# Reading a nanobody interface on a DUF3888 protein

A tyrosine stands out on this site of the DUF3888 domain-containing protein from Lacrimispora, ringed by side chains of a designed nanobody and neighboured by glutamates.

Target: MINLSQNNLKDELILSLLNSYITSAINQYYNQYFNSELEVYNYENEVLDITSLNYLTVRIGVFPQIGAHNPVGYDRLTYIVDASGTAILQKYEHLASYEIPPHLKDTITKPLPRN

Starting nanobody: QVQLVESGGALVQPGGSLRLSCAASGFTSSLYTMRWYRQAPGKEREWVAAINLRGGFTTYEDSVKGRFTISRDDARNTVYLQMNSLKPEDTAVYYCAAREGVSSDSYSPDDVKQHWGQGTQVTVSS

The predicted pose of the binder on its target:
């Protein structure tokens, strides 16, 4: 039996609402490395923190995937969310690259950055 | 340090059921995502199912939907794969994989590594 907390459900909602923004940012970064679009699966992603210093800011940890659930890296995205609910990407950080399975190596057009 | 141990693989007849277990130890934080993969002889490893511990969401590869159920026992730090209505094409070595949850300060490649078990053999044969 899996126990769900209210905060976990709020994180799922945030990730669902941001999914198109995250997917766009991920593919903008990875198009230089792959000839296929990457998938963003919300179950892998994490809401790292939410702050409101000057603006509502959300930091997301993302594990982009290629093919069926093969992670290629770990990236951290910072969004400012305005009062209308529009998200603006403030920062993109590529933090890790993972080894690509041999059967997917033909999708690589340029080696990923080394760790 | 971090270890994942699968168990429960067996020889079973078509239509039968098995429950696989993936026991986790050595993690310093709670697990975030647990996944099952399988690999048949001479074939590429393929994803089967995943569970995230944040929201308790589960997802399945299309060919196992309705037959397989992934679940977690928090008290035992163990993830299960209940496999029903087994078919010969389910024959494979089943692997679990896990990733620890990250804190806002956790950004080292080592901190976000995936960990793999050794695998457990499932054979579905008449």
């Amino acid at each position: 039996m899996i126990n769900l907390s209210q905060n976990n459900l709020k994180d799922e909602l945030i990730l669902s609402l941001l999914n198109s923004y995250i997917t766009s940012a991920i593919n903008q970064y990875y198009n230089q490395y792959f000839n296929s679009e990457l998938e963003v699966y919300n179950y892998e992603n994490e809401v790292l923190d939410i702050t409101s210093l000057n603006y509502l800011t959300v930091r997301i940890g993302v594990f982009p995937q290629i093919g069926a659930h093969n992670p290629v890296g770990y990236d951290r995205l910072t969004y400012i969310v305005d009062a209308s609910g529009t998200a603006i990407l403030q920062k993109y950080e590529h933090l890790a690259s993972y080894e690509i399975p041999p059967h997917l190596k033909d999708t690589i057009t340029k080696p990923l950055p080394r760790n | 340090q971090v270890q994942l141990v699968e168990s429960g693989g067996a020889l079973v007849q078509p239509g039968g059921s098995l429950r696989l277990s993936c026991a986790a130890s050595g993690f310093t934080s709670s697990l975030y995502t647990m996944r099952w993969y399988r690999q048949a002889p001479g074939k590429e490893r393929e994803w089967v199912a995943a569970i995230n511990l944040r929201g308790g969401f589960t997802t399945y590869e299309d060919s196992v939907k309705g037959r397989f159920t992934i679940s977690r026992d928090d008290a035992r730090n163990t993830v299960y794969l209940q496999m029903n209505s087994l078919k010969p094409e389910d024959t494979a070595v089943y692997y679990c994989a896990a990733r620890e949850g990250v804190s806002s300060d956790s950004y080292s490649p080592d901190d976000v590594k995936q960990h793999w078990g050794q695998g457990t053999q499932v054979t579905v044969s008449s």

That tyrosine is the target's Y43. Numbering runs sequentially along each chain, without an antibody scheme. Each design makes one or more swaps in the baseline, the best binder so far. All structures and outcomes here come from computer prediction, and none from experiment.

## CDR1 and CDR2, facing target E12 and Y43 to E46

Binder Y32 rests against target E46, while binder G55 only grazes target L4. What happens with Y32K and G55T together?

Result: The design is a better predicted binder and becomes the baseline. K32 forms a salt bridge with target E46 and a hydrogen bond to the N45 backbone, and T55 leans on target E12. Binder R54 shifts its salt bridge from E12 to E46, while binder R99 loses its own to E46. This comparison alone cannot divide the credit between the swaps.

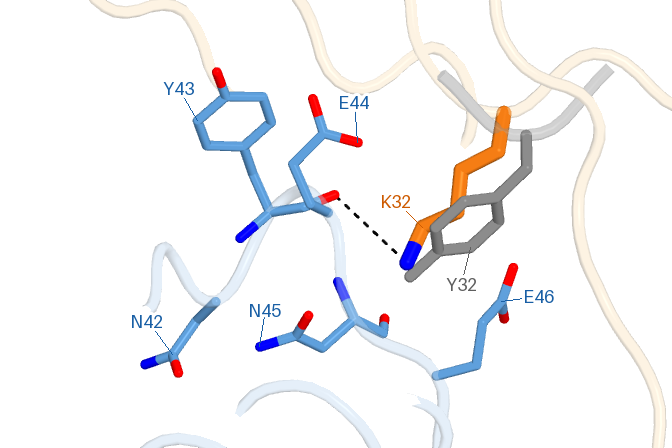
Y32K near target N42 to E46, with the old side chain gray, the new one orange and target residues blue. Throughout, dashed lines are the polar contacts of just the one model drawn; the text goes by what most predictions agree on, which may be fewer bonds.

Binder T55 now lies against target E12. How does T55I, which trades the hydroxyl for more hydrocarbon, compare?

Result: The swap is predicted to be neutral, so T55 stays. I55 reaches target N8 and L9 as well as E12, but binder F57 loses contact with target Y43. Gains and losses may cancel.

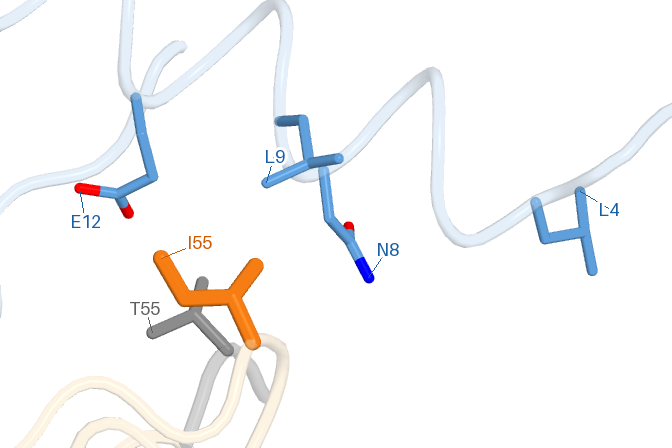
T55I beside target L4, N8, L9 and E12.

Binder R35 makes a salt bridge with target E44, bonds to the H69 backbone and touches P71. Binder N52 bonds to the backbone of target Y43. What follows from R35S with N52W?

Result: The pair is predicted to be strongly deleterious. No reliable bound arrangement emerges, leaving no new contacts to inspect. The lost charge, the bulk of tryptophan or both could be responsible.

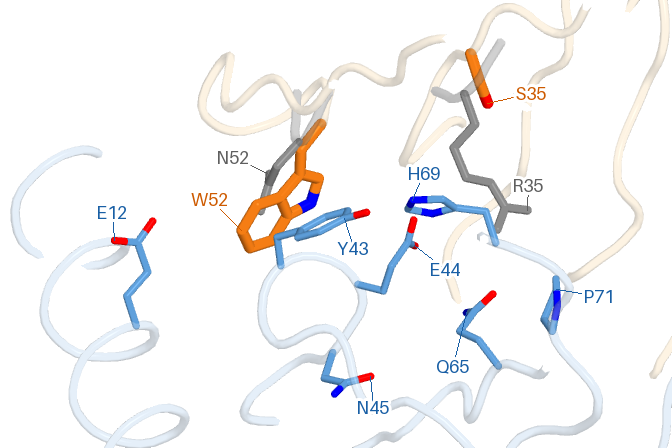
R35S and N52W among target E12, Y43, E44, H69 and P71.

What if R35I alone replaces the arginine facing target E44, H69 and P71?

Result: This is a far poorer predicted binder, again without a dependable placement. Changing R35 is enough by itself, probably because isoleucine offers neither the positive charge nor the side-chain hydrogen bonds.

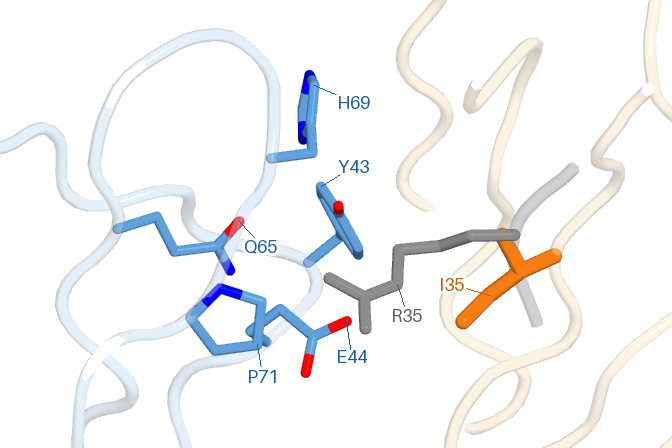
R35I near target Y43, E44, Q65, H69 and P71.

## CDR3 along the target's strands

Binder S106 only brushes target Y74, R76 and L95. Does the longer amide of S106N change anything?

Result: The effect is predicted to be neutral, and serine remains. N106 finds no lasting partner, although binder Y107 gains contact with target L95. This side chain seems to contribute little.

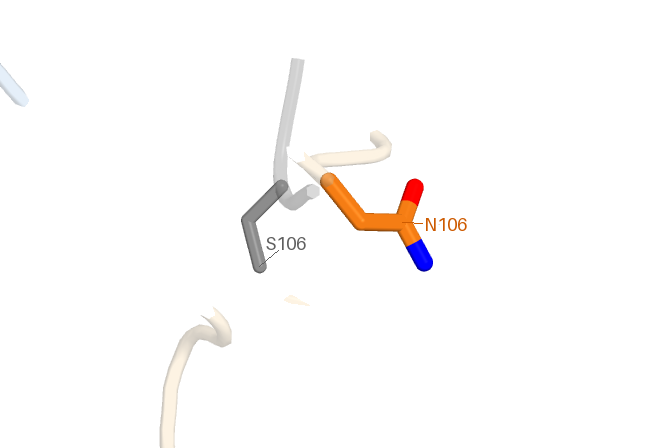
S106N, with no target residue close enough to draw.

Binder S104 hydrogen-bonds through its backbone to target R76. What does a negative charge, S104D, do here?

Result: It is predicted to be neutral. D104 keeps the backbone bond and forms salt bridges with target R59 and R76, but also sits near target D49. That repulsion may offset the attraction.

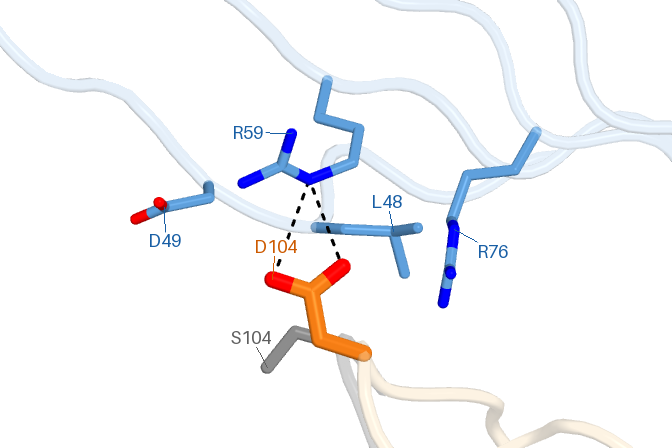
S104D beside target L48, D49, R59 and R76.

And the uncharged S104Q, made at the same serine with its backbone bond to target R76?

Result: The design is neither a better nor a poorer predicted binder, so S104 stays. Q104 lies against target L48 and D49 and hydrogen-bonds to R59. Serine, aspartate and glutamine all keep the backbone bond, which may matter more than the side chain.

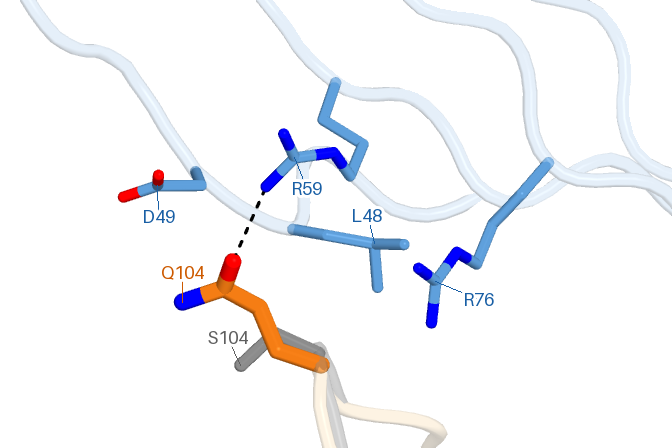
S104Q beside target L48, D49, R59 and R76.

## The surface around target E46 and F63

Binder V102 nestles against target E46, F63 and Y74, with a backbone bond to E46. Binder N52 holds the backbone of target Y43. How do N52F and V102M fare together?

Result: They make a far poorer predicted binder, with no trustworthy model of the complex. Either larger side chain could crowd the interface. Both designs with an aromatic residue at 52 fare badly, but each carries another swap, so the cause remains open.

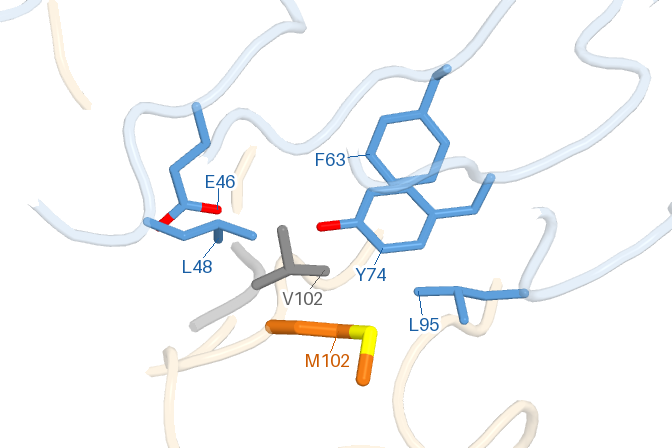
V102M among target E46, L48, F63, Y74 and L95.

Binder K32 pairs with target E46 and bonds to the N45 backbone. What happens when K32Y brings tyrosine back, with T55 retained?

Result: The swap is predicted to be strongly beneficial and is carried forward. Y32 keeps the backbone bond and the packing against E46. Binder R99 regains its salt bridge to E46, and binder R54 turns from E46 to target D11. Lysine may have competed with R99 for the same carboxylate. Since this baseline differs from the start only by G55T, threonine earns the credit for the gain over the start.

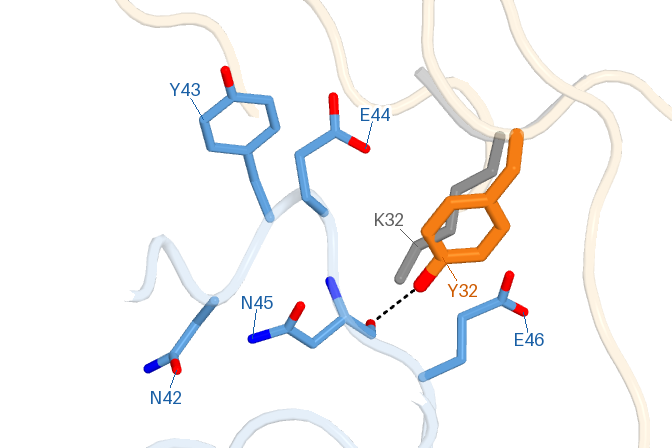
K32Y near target N42 to E46.

Binder G101 makes only glancing contact with target E46. What does the added methyl group of G101A do?

Result: The swap is predicted to be neutral, and glycine is kept. A101 scarcely meets E46 either, suggesting room for a methyl group but little for it to touch.

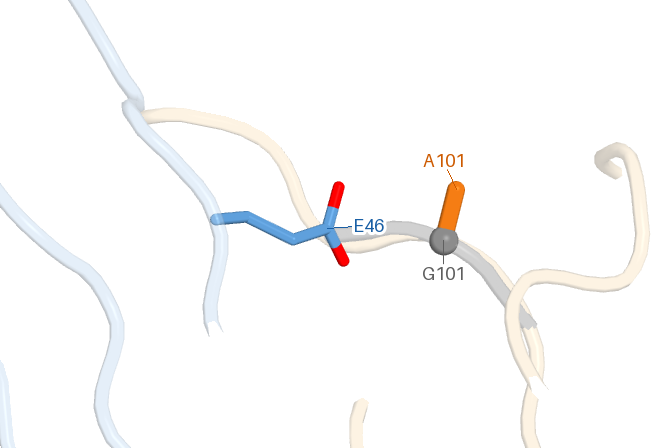
G101A next to target E46.

Binder Q114 rests on target Y98. How does an aromatic ring, Q114F, fare in its place?

Result: This is a better predicted binder and the new baseline. F114 keeps Y98 and also meets target E44, F63 and P71, while binder R35 gains hydrogen bonds to target Y43 and the H69 backbone. The ring probably covers this largely nonpolar patch better than an amide can.

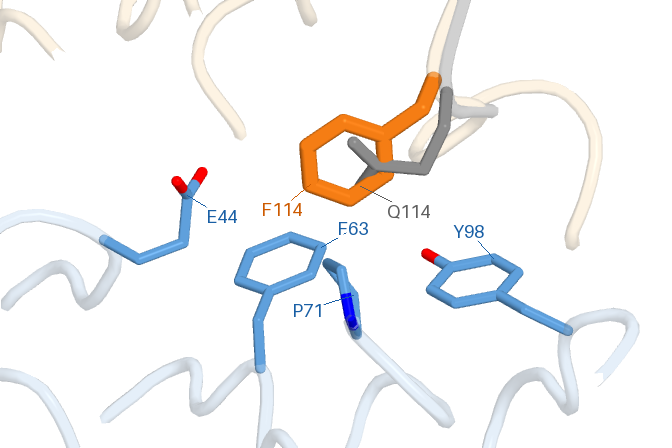
Q114F among target E44, F63, P71 and Y98.

## Target Y43 and E44

Binder L31 has no stable target contact, whereas binder T33 touches target Y43 and E44 and hydrogen-bonds to the latter. What comes of the conservative pair L31I and T33S?

Result: The design is a poorer predicted binder. I31 still has no steady partner, and S33 keeps the hydrogen bond but loses the packing. Threonine's missing methyl group is a plausible cause, though neither swap is tested alone.

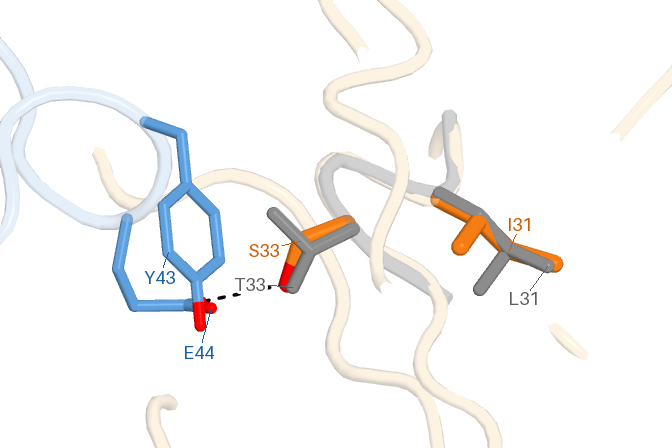
L31I and T33S with target Y43 and E44.

Binder N52 bonds to the backbone of target Y43, and binder F57 leans on the same residue. What about N52E with F57W?

Result: The pair is predicted to be deleterious. Both new residues touch Y43, but E52 loses the backbone bond and brings negative charge close to target E12. That may explain the decline, although W57 could share the blame.

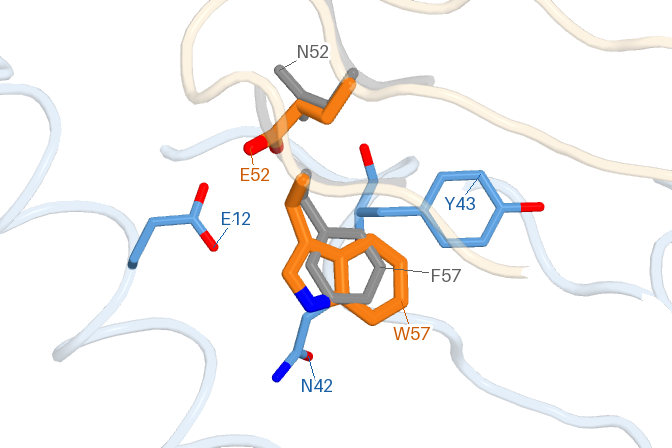
N52E and F57W near target E12, N42 and Y43.

Binder R99 forms salt bridges with target E44 and E46, bonds to the backbone of the former and touches target F63. What does reversing its charge with R99D do?

Result: The swap is predicted to be strongly deleterious, and the nanobody can no longer be placed with confidence. A short acidic side chain probably forfeits these contacts and repels the glutamates.

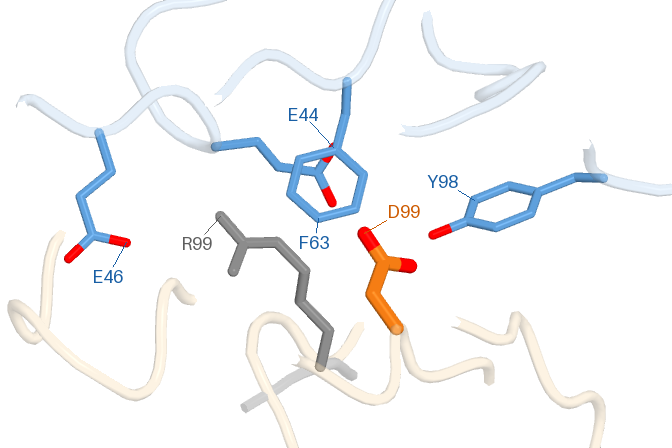
R99D among target E44, E46, F63 and Y98.

## The edge near target A96

Binder P109 sits against target A96 and N115. How does the longer, flexible side chain of P109M compare?

Result: It is predicted to be neutral, so proline stays. M109 touches target Y98 instead, while binder T55 and S104 gain hydrogen bonds to target E12 and D49, respectively. The exchange appears roughly even.

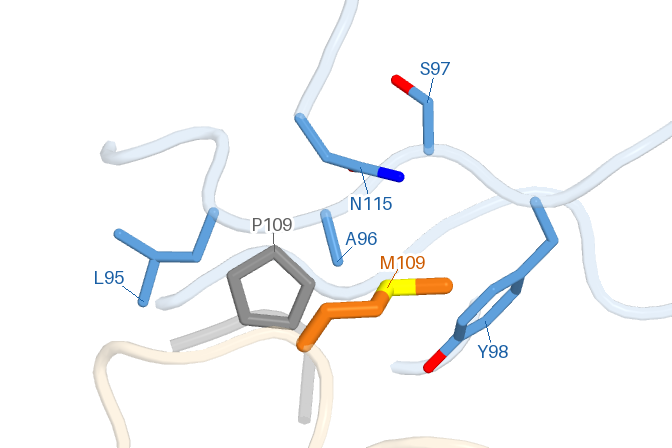
P109M near target L95 to Y98 and N115.

## What this target wants

The best design overall carries G55T and Q114F and is a far better predicted binder than the start.

Final nanobody: QVQLVESGGALVQPGGSLRLSCAASGFTSSLYTMRWYRQAPGKEREWVAAINLRTGFTTYEDSVKGRFTISRDDARNTVYLQMNSLKPEDTAVYYCAAREGVSSDSYSPDDVKFHWGQGTQVTVSS

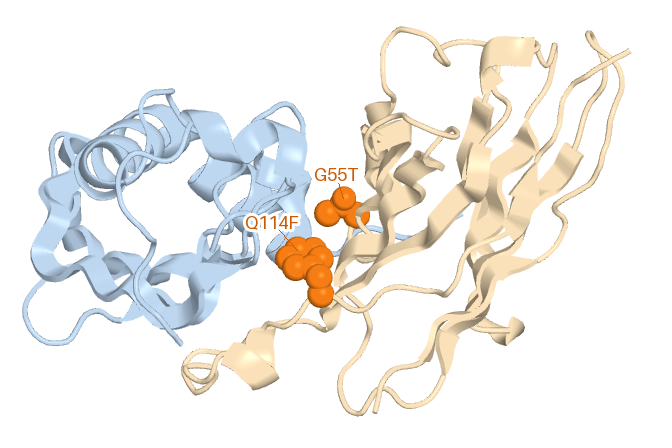
The final complex, with the target pale blue, the binder pale orange and the side chains changed by G55T and Q114F as orange spheres.

The predictions favor arginines at binder positions 35 and 99, both pairing with target E44 and the latter also with E46. They favor tyrosine over lysine at 32, threonine over glycine at 55 beside target E12, and phenylalanine at 114 against target F63, P71 and Y98. Less certainly, because the evidence comes from paired swaps, they favor keeping binder T33 and N52 against target Y43, and binder V102 against target F63 and Y74.

They argue against replacing either key arginine, and probably against bulky or acidic residues at 52. Binder positions 101, 104, 106 and 109 tolerate the swaps tried without benefiting, as does 55 when isoleucine replaces threonine. An added salt bridge does not guarantee a better predicted binder here: its value seems to depend on the charges already nearby.